Fitting a nanobody to the sigma factor SigS

A protein surface that mixes oily side chains with charged ones poses two problems: a binder must cover the first kind closely without stripping water from the second and leaving them unpaired. This largely helical site on the RNA polymerase sigma factor SigS, from Cytophagales, was such a surface.

The target sequence: MSFEKDFIKTIQEKSGIINSICSAYFPKLDDFKDARQDVILQLWRSFPTFRSESKISTWIYKVALNTIIAKSKKVQKHKLNEPISQAHIDQISSSTDLLADGTQEFTWLVSKLDDCDKGIFMLLVEGYTNKEIALILNLTATNVSTRLNRLKNKLKDRYLNEYK

The starting nanobody: QVQLQESGGGLVEAGGSLRLSCLGSGLGGRRYTTGWFRQAPGKEREFVASIFTVLGIPNYADSVKGRFTISRDNAKNTVYLQMSSLKPEDTAVYYCAGSSPNSRRVWGQGTQVTVSS

In silico complex, binder last:
């Protein structure tokens, strides 16, 4: 199988990871498409040095999150006057149901986090340890632990306030 | 595919207690919330309680606060609903549901809880 065909197969099999990361940071469709293209380009550039002994999903998370966090800082800085859509903020559920469509609920919850906490939460859901999260995101283990404690309190407060 | 399996339902007298279990199989840690819903005859399914399984943060419907406790055992891939001070209006089929990224919510088959006066 050619190098290009192997790459395309890998991206197709793991497109859910790529899409989940891109939509969490860039909910607007045009920005999402741009972010996804940037991620795929960076994955392509790093594919020759990627070793098959590593978990493919970990490599994708590392490249995608670091690419997206850097891009998100630039986009947010240039879009201070372009507020996020109220439809995205207000449409998780009109009921007390916390388990609406899992994709929509997950995207809404993540949208309430800053860029670093988004990455930490997404990796936590995938089962990565604090040490692994620190390595993937180029953070210290102490910083990850501090942010996880703050994240727990933030989600607790937000969750209770939205469903009272 | 993720499968949820409820157990622990049954008949209990008012004021009594029951413990429901929701065993999740499949995706392991990819399920980020797990919750309980109930449906009484002739009524719509309503939220009872949920937990962010990776963080252990519970949430409750007002009608069950102080009486029901949701908890998790991630090693056993199980979420529990401890029901205390049960009332006849708690009679319903109780459903477990789980949310995962990029997938539709998954439902169990349900377990009957009947509270007699």
């Amino acid at each position: 199988m050619s190098f290009e065909k192997d790459f395309i197969k890998t991206i197709q099999e793991k497109s859910g990871i790529i899409n989940s990361i891109c939509s969490a940071y860039f909910p607007k469709l045009d920005d999402f498409k741009d972010a996804r293209q940037d991620v795929i380009l960076q994955l392509w550039r790093s594919f020759p040095t990627f070793r098959s002994e590593s978990k493919i999903s970990t490599w994708i998370y590392k490249v995608a999150l670091n690419t997206i966090i850097a891009k998100s800082k630039k986009v947010q800085k240039h879009k201070l006057n372009e507020p996020i859509s109220q439809a995205h903020i207000d449409q998780i559920s009109s009921s007390t149901d916390l388990l609406a469509d899992g994709t929509q609920e997950f995207t809404w919850l993540v949208s309430k986090l800053d860029d670093c906490d988004k990455g930490i939460f997404m990796l936590l859901v995938e089962g990565y340890t604090n040490k692994e999260i620190a390595l993937i995101l180029n953070l210290t283990a102490t910083n990850v632990s501090t942010r996880l404690n703050r994240l727990k309190n933030k989600l607790k407060d937000r969750y209770l306030n939205e469903y009272k | 595919q993720v499968q949820l399996q409820e157990s622990g339902g049954g008949l209990v007298e008012a004021g009594g207690s029951l413990r429901l279990s929701c065993l999740g199989s499949g995706l392991g840690g990819r399920r980020y919330t797990t919750g309980w819903f109930r449906q009484a005859p002739g009524k719509e399914r309503e939220f009872v309680a949920s937990i962010f399984t990776v963080l252990g943060i519970p949430n409750y419907a007002d009608s069950v606060k102080g009486r029901f406790t949701i908890s998790r055992d991630n090693a056993k891939n199980t979420v529990y609903l401890q029901m205390s001070s049960l009332k006849p209006e708690d009679t319903a089929v109780y459903y477990c549901a789980g949310s995962s990224p990029n997938s539709r919510r998954v439902w169990g088959q349900g377990t009957q809880v009947t509270v007699s006066s």

Residues are numbered sequentially along each chain, not by an antibody scheme, and CDR1 to CDR3 are the nanobody's binding loops. Every structure and verdict on binding below was computed, and none was measured. Each round altered the best design so far, called the template.

1. In the binder's CDR2, leucine 55 was changed to tryptophan and proline 58 to threonine. Their earlier contacts were unknown, since the starting nanobody could not be placed reliably. The variant ranked better and became the template. Trp55 lay against target Phe121, Leu124, Leu151, Lys152 and Leu155, while Thr58 only grazed Leu160. The broad ring plausibly anchored the binder in this oily patch, though neither substitution was tested alone.

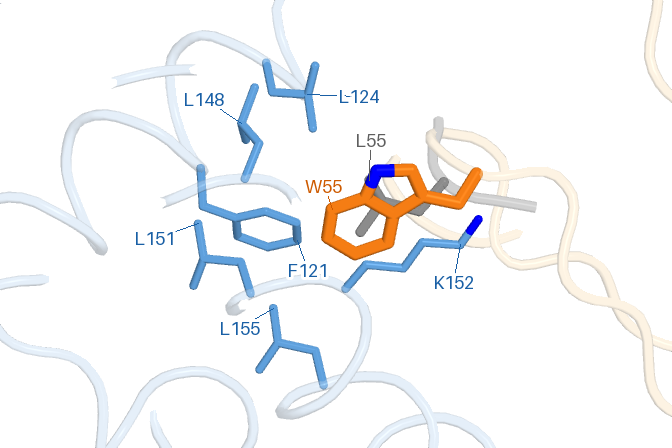
Leucine 55 (gray) to tryptophan (orange), with target residues including Phe121, Leu124 and Leu155 in blue. Each close-up shows one of several predicted models, with close polar atoms joined by dashes; the description keeps to bonds found in a majority of the models.

2. Binder tyrosine 32 went to tryptophan and phenylalanine 52 to leucine. Tyr32 had touched target Phe106, Leu109 and Val125; Phe52 had touched Phe121, Leu155 and Tyr159. The pair was predicted to be harmful and was dropped. Trp32 kept the same partners and Leu52 kept only Tyr159, while binder Ser99 lost its hydrogen bond to target Glu105. Either substitution could have been responsible.

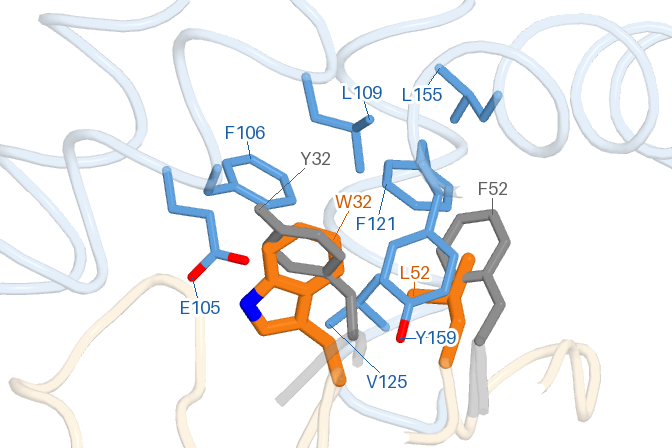
Tyrosine 32 to tryptophan and phenylalanine 52 to leucine, near target Phe106, Val125 and Tyr159.

3. Binder phenylalanine 52, which touched target Phe121, Leu155 and Tyr159, was changed to leucine alone. By the model, this design was more likely to bind, and it became the template. Leu52 held on to Tyr159, while binder Pro101 gained a backbone hydrogen bond to target Thr103 and binder Asn102 reached Gly16 and Ile17. The smaller side chain may have let CDR3 settle. The result also implicated Trp32 in the previous setback.

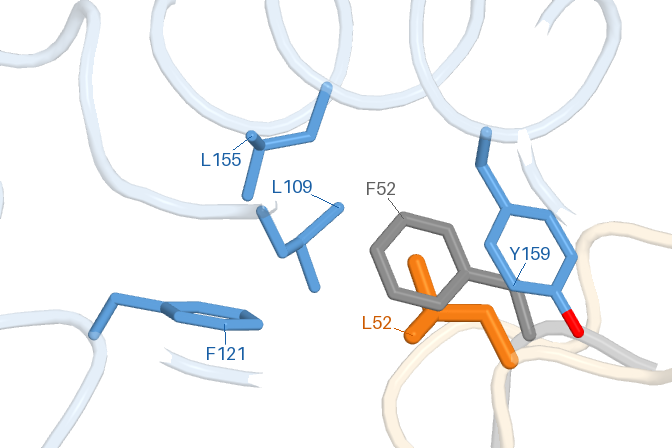
Phenylalanine 52 to leucine, beside target Phe121, Leu155 and Tyr159.

4. In CDR3, serine 99, which hydrogen-bonded to target Glu105, was changed to arginine. The design ranked far worse and was discarded. Arg99 formed salt bridges with target Glu105 and Glu162, but the CDR3 contacts gained in round 3 disappeared. Accommodating the long side chain probably cost more than pairing the charges returned.

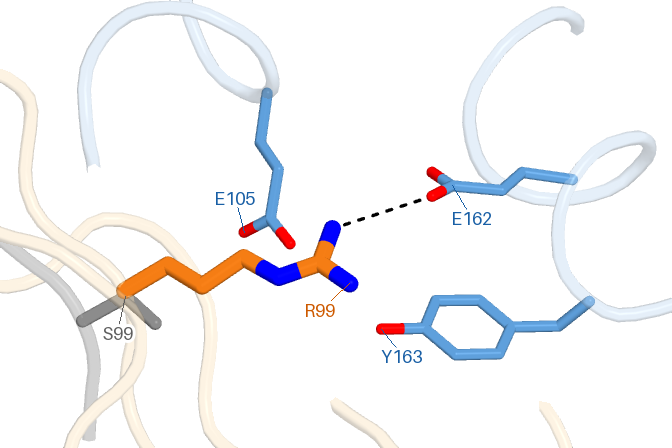
Serine 99 to arginine, with target Glu105, Glu162 and Tyr163.

5. Serine 99 to arginine was combined with asparagine 102 to serine. Binder Ser99 had bonded to target Glu105; Asn102 had touched Gly16 and Ile17 and hydrogen-bonded to Ser20 and Glu126. Predicted binding weakened sharply, so the template stood. Arg99 paired with Glu162, and Ser102 merely brushed Thr103. Because Arg99 was already damaging alone, the serine's share was unclear.

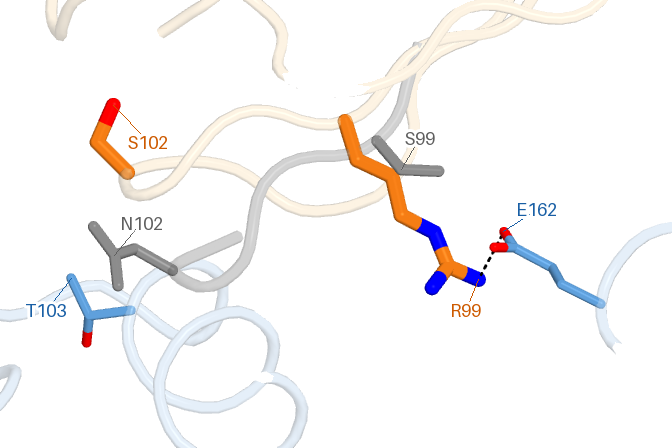
Serine 99 to arginine and asparagine 102 to serine near target Thr103 and Glu162, with the old binder overlaid on the new pose.

6. In CDR1, arginine 31 went to leucine and threonine 34 to methionine. Neither had a lasting target contact. The substitutions were predicted to be helpful, and both entered the template. The new residues made no lasting contact either, although binder Arg30 gained target Gly127 and binder Pro101 left Val125. The contacts did not explain the improvement.

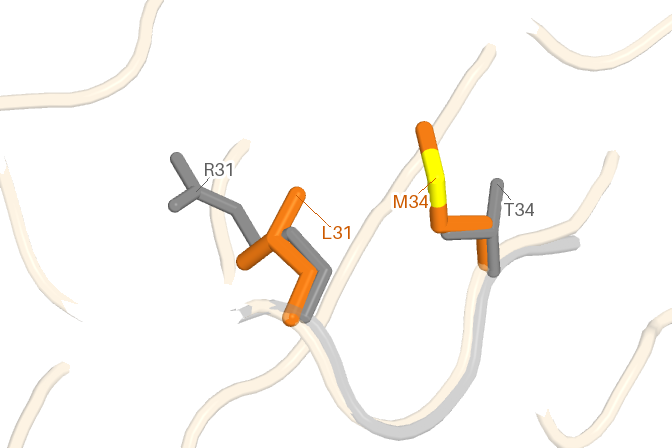
Arginine 31 to leucine and threonine 34 to methionine, with no target residue close enough to draw.

7. Binder serine 103 was changed to asparagine and arginine 105 to tyrosine. Ser103 had shared a backbone hydrogen bond with target Gly102; Arg105 had bonded to Asp101 and formed a salt bridge with Glu105. The model made this variant far less likely to bind, and it was set aside. Both positions lost their hold and the nanobody shifted, suggesting that this stretch helped to fix its orientation.

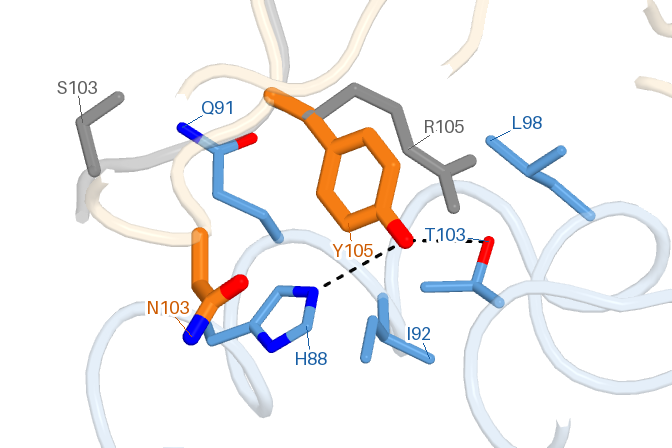
Serine 103 to asparagine and arginine 105 to tyrosine near target Leu98 and Thr103, with the old binder overlaid on the new pose.

8. Binder asparagine 102 and serine 103 were each changed to arginine. Asn102 had hydrogen-bonded to target Ser20, Tyr61 and Glu126, and Ser103 to Gly102. The result ranked far below the template, which was retained. In a shifted pose, Arg102 met Val125 and paired with Glu126, while Arg103 found no steady partner. A salt bridge seemed a poor replacement for the short polar links.

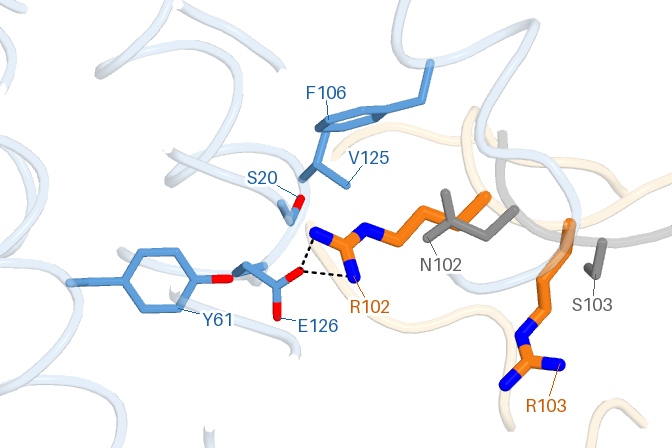
Asparagine 102 and serine 103 to arginine near target Ser20, Val125 and Glu126, with the old binder overlaid on the new pose.

9. Binder proline 101, which touched target Phe106 and bonded through its backbone to Thr103, went to threonine. This was predicted to be harmless but brought no gain, and proline stayed. Thr101 kept Phe106 and hydrogen-bonded to Glu126, so gains and losses may have cancelled.

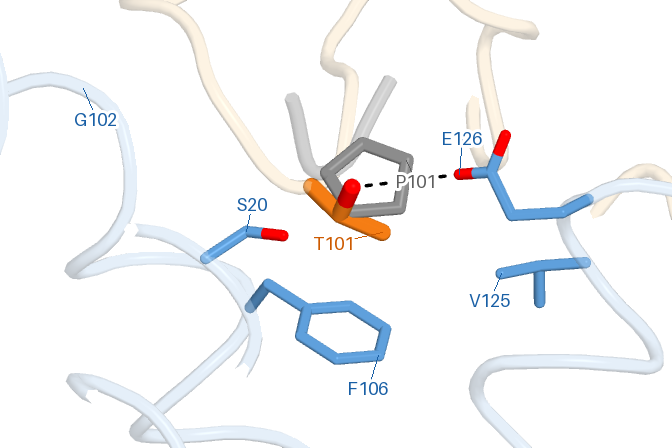
Proline 101 to threonine, beside target Phe106, Val125 and Glu126.

10. Binder threonine 33 was changed to tryptophan and leucine 52 to isoleucine. Both had contacted target Tyr159, the threonine by a hydrogen bond. The variant ranked worse and was not kept. Both new residues still met Tyr159, and Trp33 added Tyr163, but binder Ile51 and Asn59 lost their hydrogen bonds to Tyr159. Extra bulk or altered branching may have disturbed these neighbors.

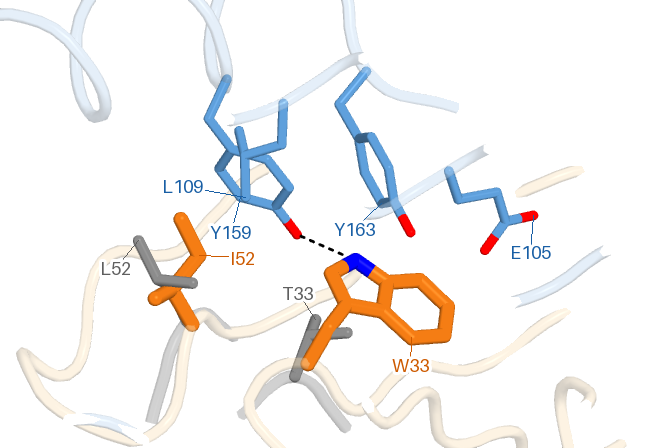
Threonine 33 to tryptophan and leucine 52 to isoleucine, near target Tyr159 and Tyr163.

11. Binder threonine 33, bonded to target Tyr159, went to glutamate, and tryptophan 55, seated in the patch around target Phe121, went to leucine. Together they were predicted to weaken binding, and the template stood. Glu33 bonded to Tyr159 and Tyr163, whereas Leu55 reached only Phe121. Poorer coverage of the patch would fit round 1, although the new charge could also have contributed.

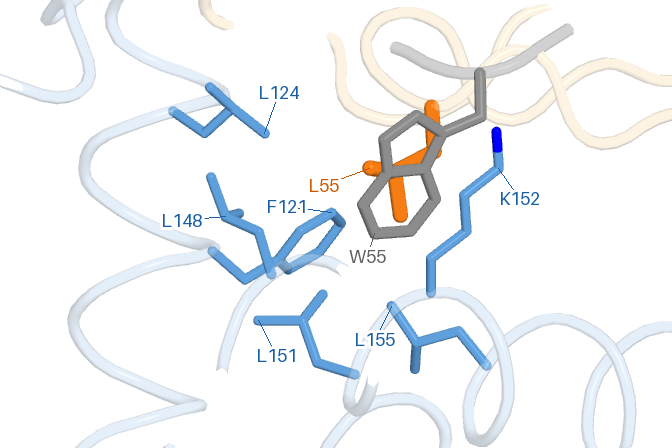
Tryptophan 55 to leucine, among target Phe121, Leu124, Leu151 and Leu155.

12. Binder serine 50 was changed to tryptophan and serine 103 to glycine. They had hydrogen-bonded to target Tyr159 and Gly102, respectively. The pair was predicted to be very harmful and was dropped. Both bonds survived, but binder Thr33 lost its bond to Tyr159 and binder Asn102 its bond to Tyr61. Crowding by tryptophan or loosening of the loop by glycine could have been the cause.

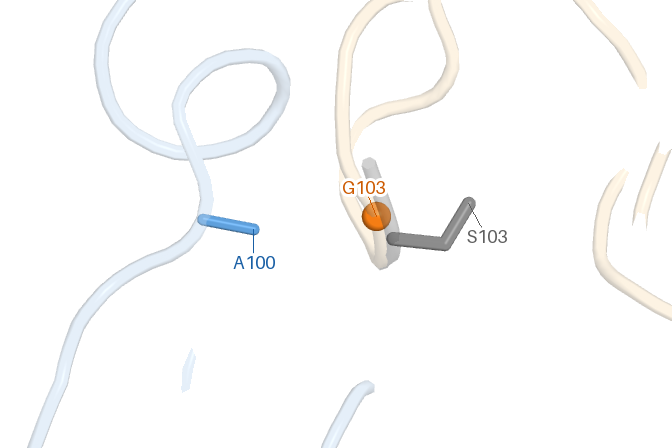
Serine 103 to glycine, near target Ala100.

13. Valine 54 to serine came with asparagine 102 to aspartate. Binder Val54 had covered target Leu124 and Val125, and Asn102 had bonded to Ser20, Tyr61 and Glu126. Binding became far less likely by the model, and neither was kept. Ser54 retained only Leu124, and Asp102 only Gly16. Aspartate may have been repelled by Glu126, while serine offered less oily surface.

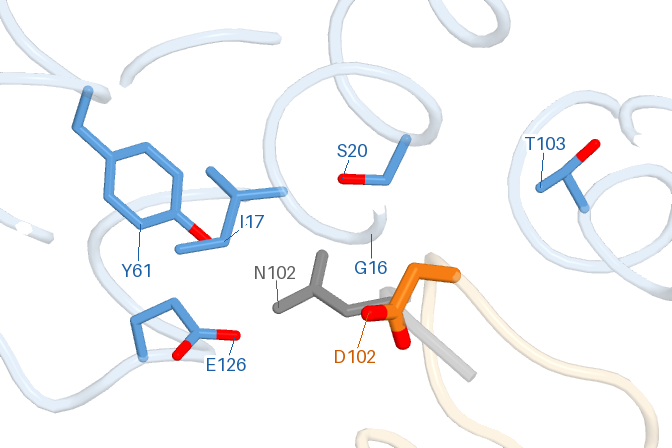
Asparagine 102 to aspartate, with target Gly16, Ser20, Tyr61 and Glu126.

14. Binder valine 54, on target Leu124 and Val125, went to tyrosine, and threonine 58, at the edge of target Leu160, went to methionine. The design ranked worse, leaving the template in place. Tyr54 lost Val125, and Met58 still hardly reached Leu160. As in round 13, the replacement seemed to fit less well than valine, though neither round isolated it.

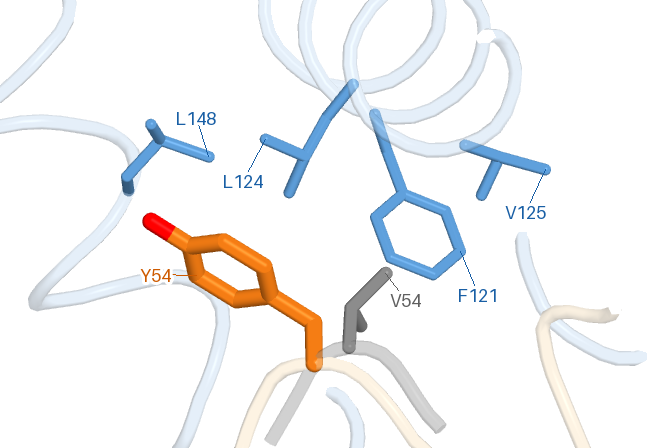
Valine 54 to tyrosine, beside target Leu124 and Val125.

15. Binder arginine 30, which touched target Glu126 and Gly127 and bonded to the Glu126 backbone, was changed to lysine. The ranking hardly moved, and arginine stayed. Lys30 simply rested against Glu126, suggesting that the hydrogen bond was dispensable.

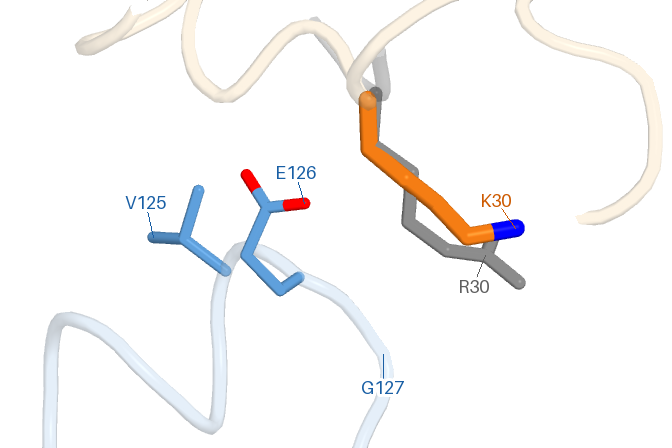
Arginine 30 to lysine, with target Val125, Glu126 and Gly127.

16. Binder arginine 104, lying against target Ala100, went to lysine. Predicted binding was about the same, so the template was unchanged. Lys104 only skimmed Ala100, Asp101 and Gly102, so close packing here probably mattered little.

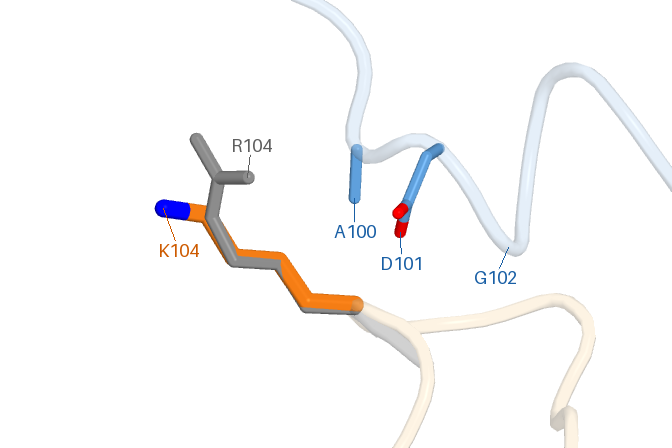
Arginine 104 to lysine, near target Ala100, Asp101 and Gly102.

17. Binder asparagine 102 was changed to tryptophan and serine 103 to valine. The former had bonded to target Ser20, Tyr61 and Glu126, the latter to Gly102. This variant ranked far worse and was discarded. Trp102 touched Ser20 and Met122 but hydrogen-bonded only to Glu126, and Val103 lost Gly102. Added bulk apparently could not replace the polar network.

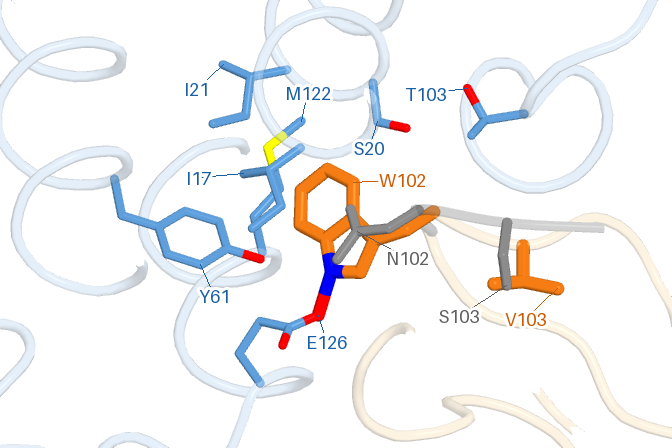
Asparagine 102 to tryptophan and serine 103 to valine, near target Ser20, Met122 and Glu126.

The best design was the template from round 6, carrying Leu31, Met34, Leu52, Trp55 and Thr58. It ranked far better than the start, and its interface was predicted with moderate confidence.

Its sequence: QVQLQESGGGLVEAGGSLRLSCLGSGLGGRLYTMGWFRQAPGKEREFVASILTVWGITNYADSVKGRFTISRDNAKNTVYLQMSSLKPEDTAVYYCAGSSPNSRRVWGQGTQVTVSS

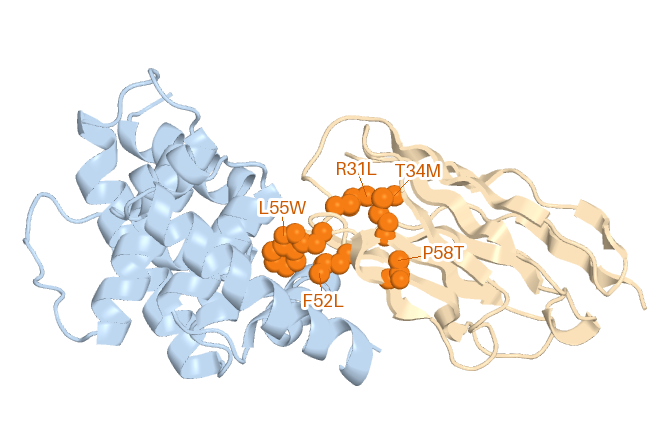
The final complex, with the target pale blue, the binder pale orange and side chains that differ from the start as orange spheres.

Against the oily part of this target, the predictions favored a binder with a large aromatic at 55 for target Phe121, Leu124, Leu151 and Leu155, a compact hydrophobic residue at 54, and tyrosine at 32 for target Phe106, Leu109 and Val125. Around target Tyr159, they favored leucine over phenylalanine at binder position 52, with small hydrogen-bonding residues at 33 and 50.

In CDR3, they favored serine at 99 and arginine at 105 facing target Glu105, a neutral amide at 102 for target Ser20, Tyr61 and Glu126, and serine at 103 beside target Gly102. Many of these preferences rested on paired substitutions and remained tentative. The binder tolerated lysine at 30 or 104 and threonine at 101. What the predictions argued against was added bulk or charge at the small polar positions, where new contacts, even salt bridges, repeatedly came at the expense of existing hydrogen bonds.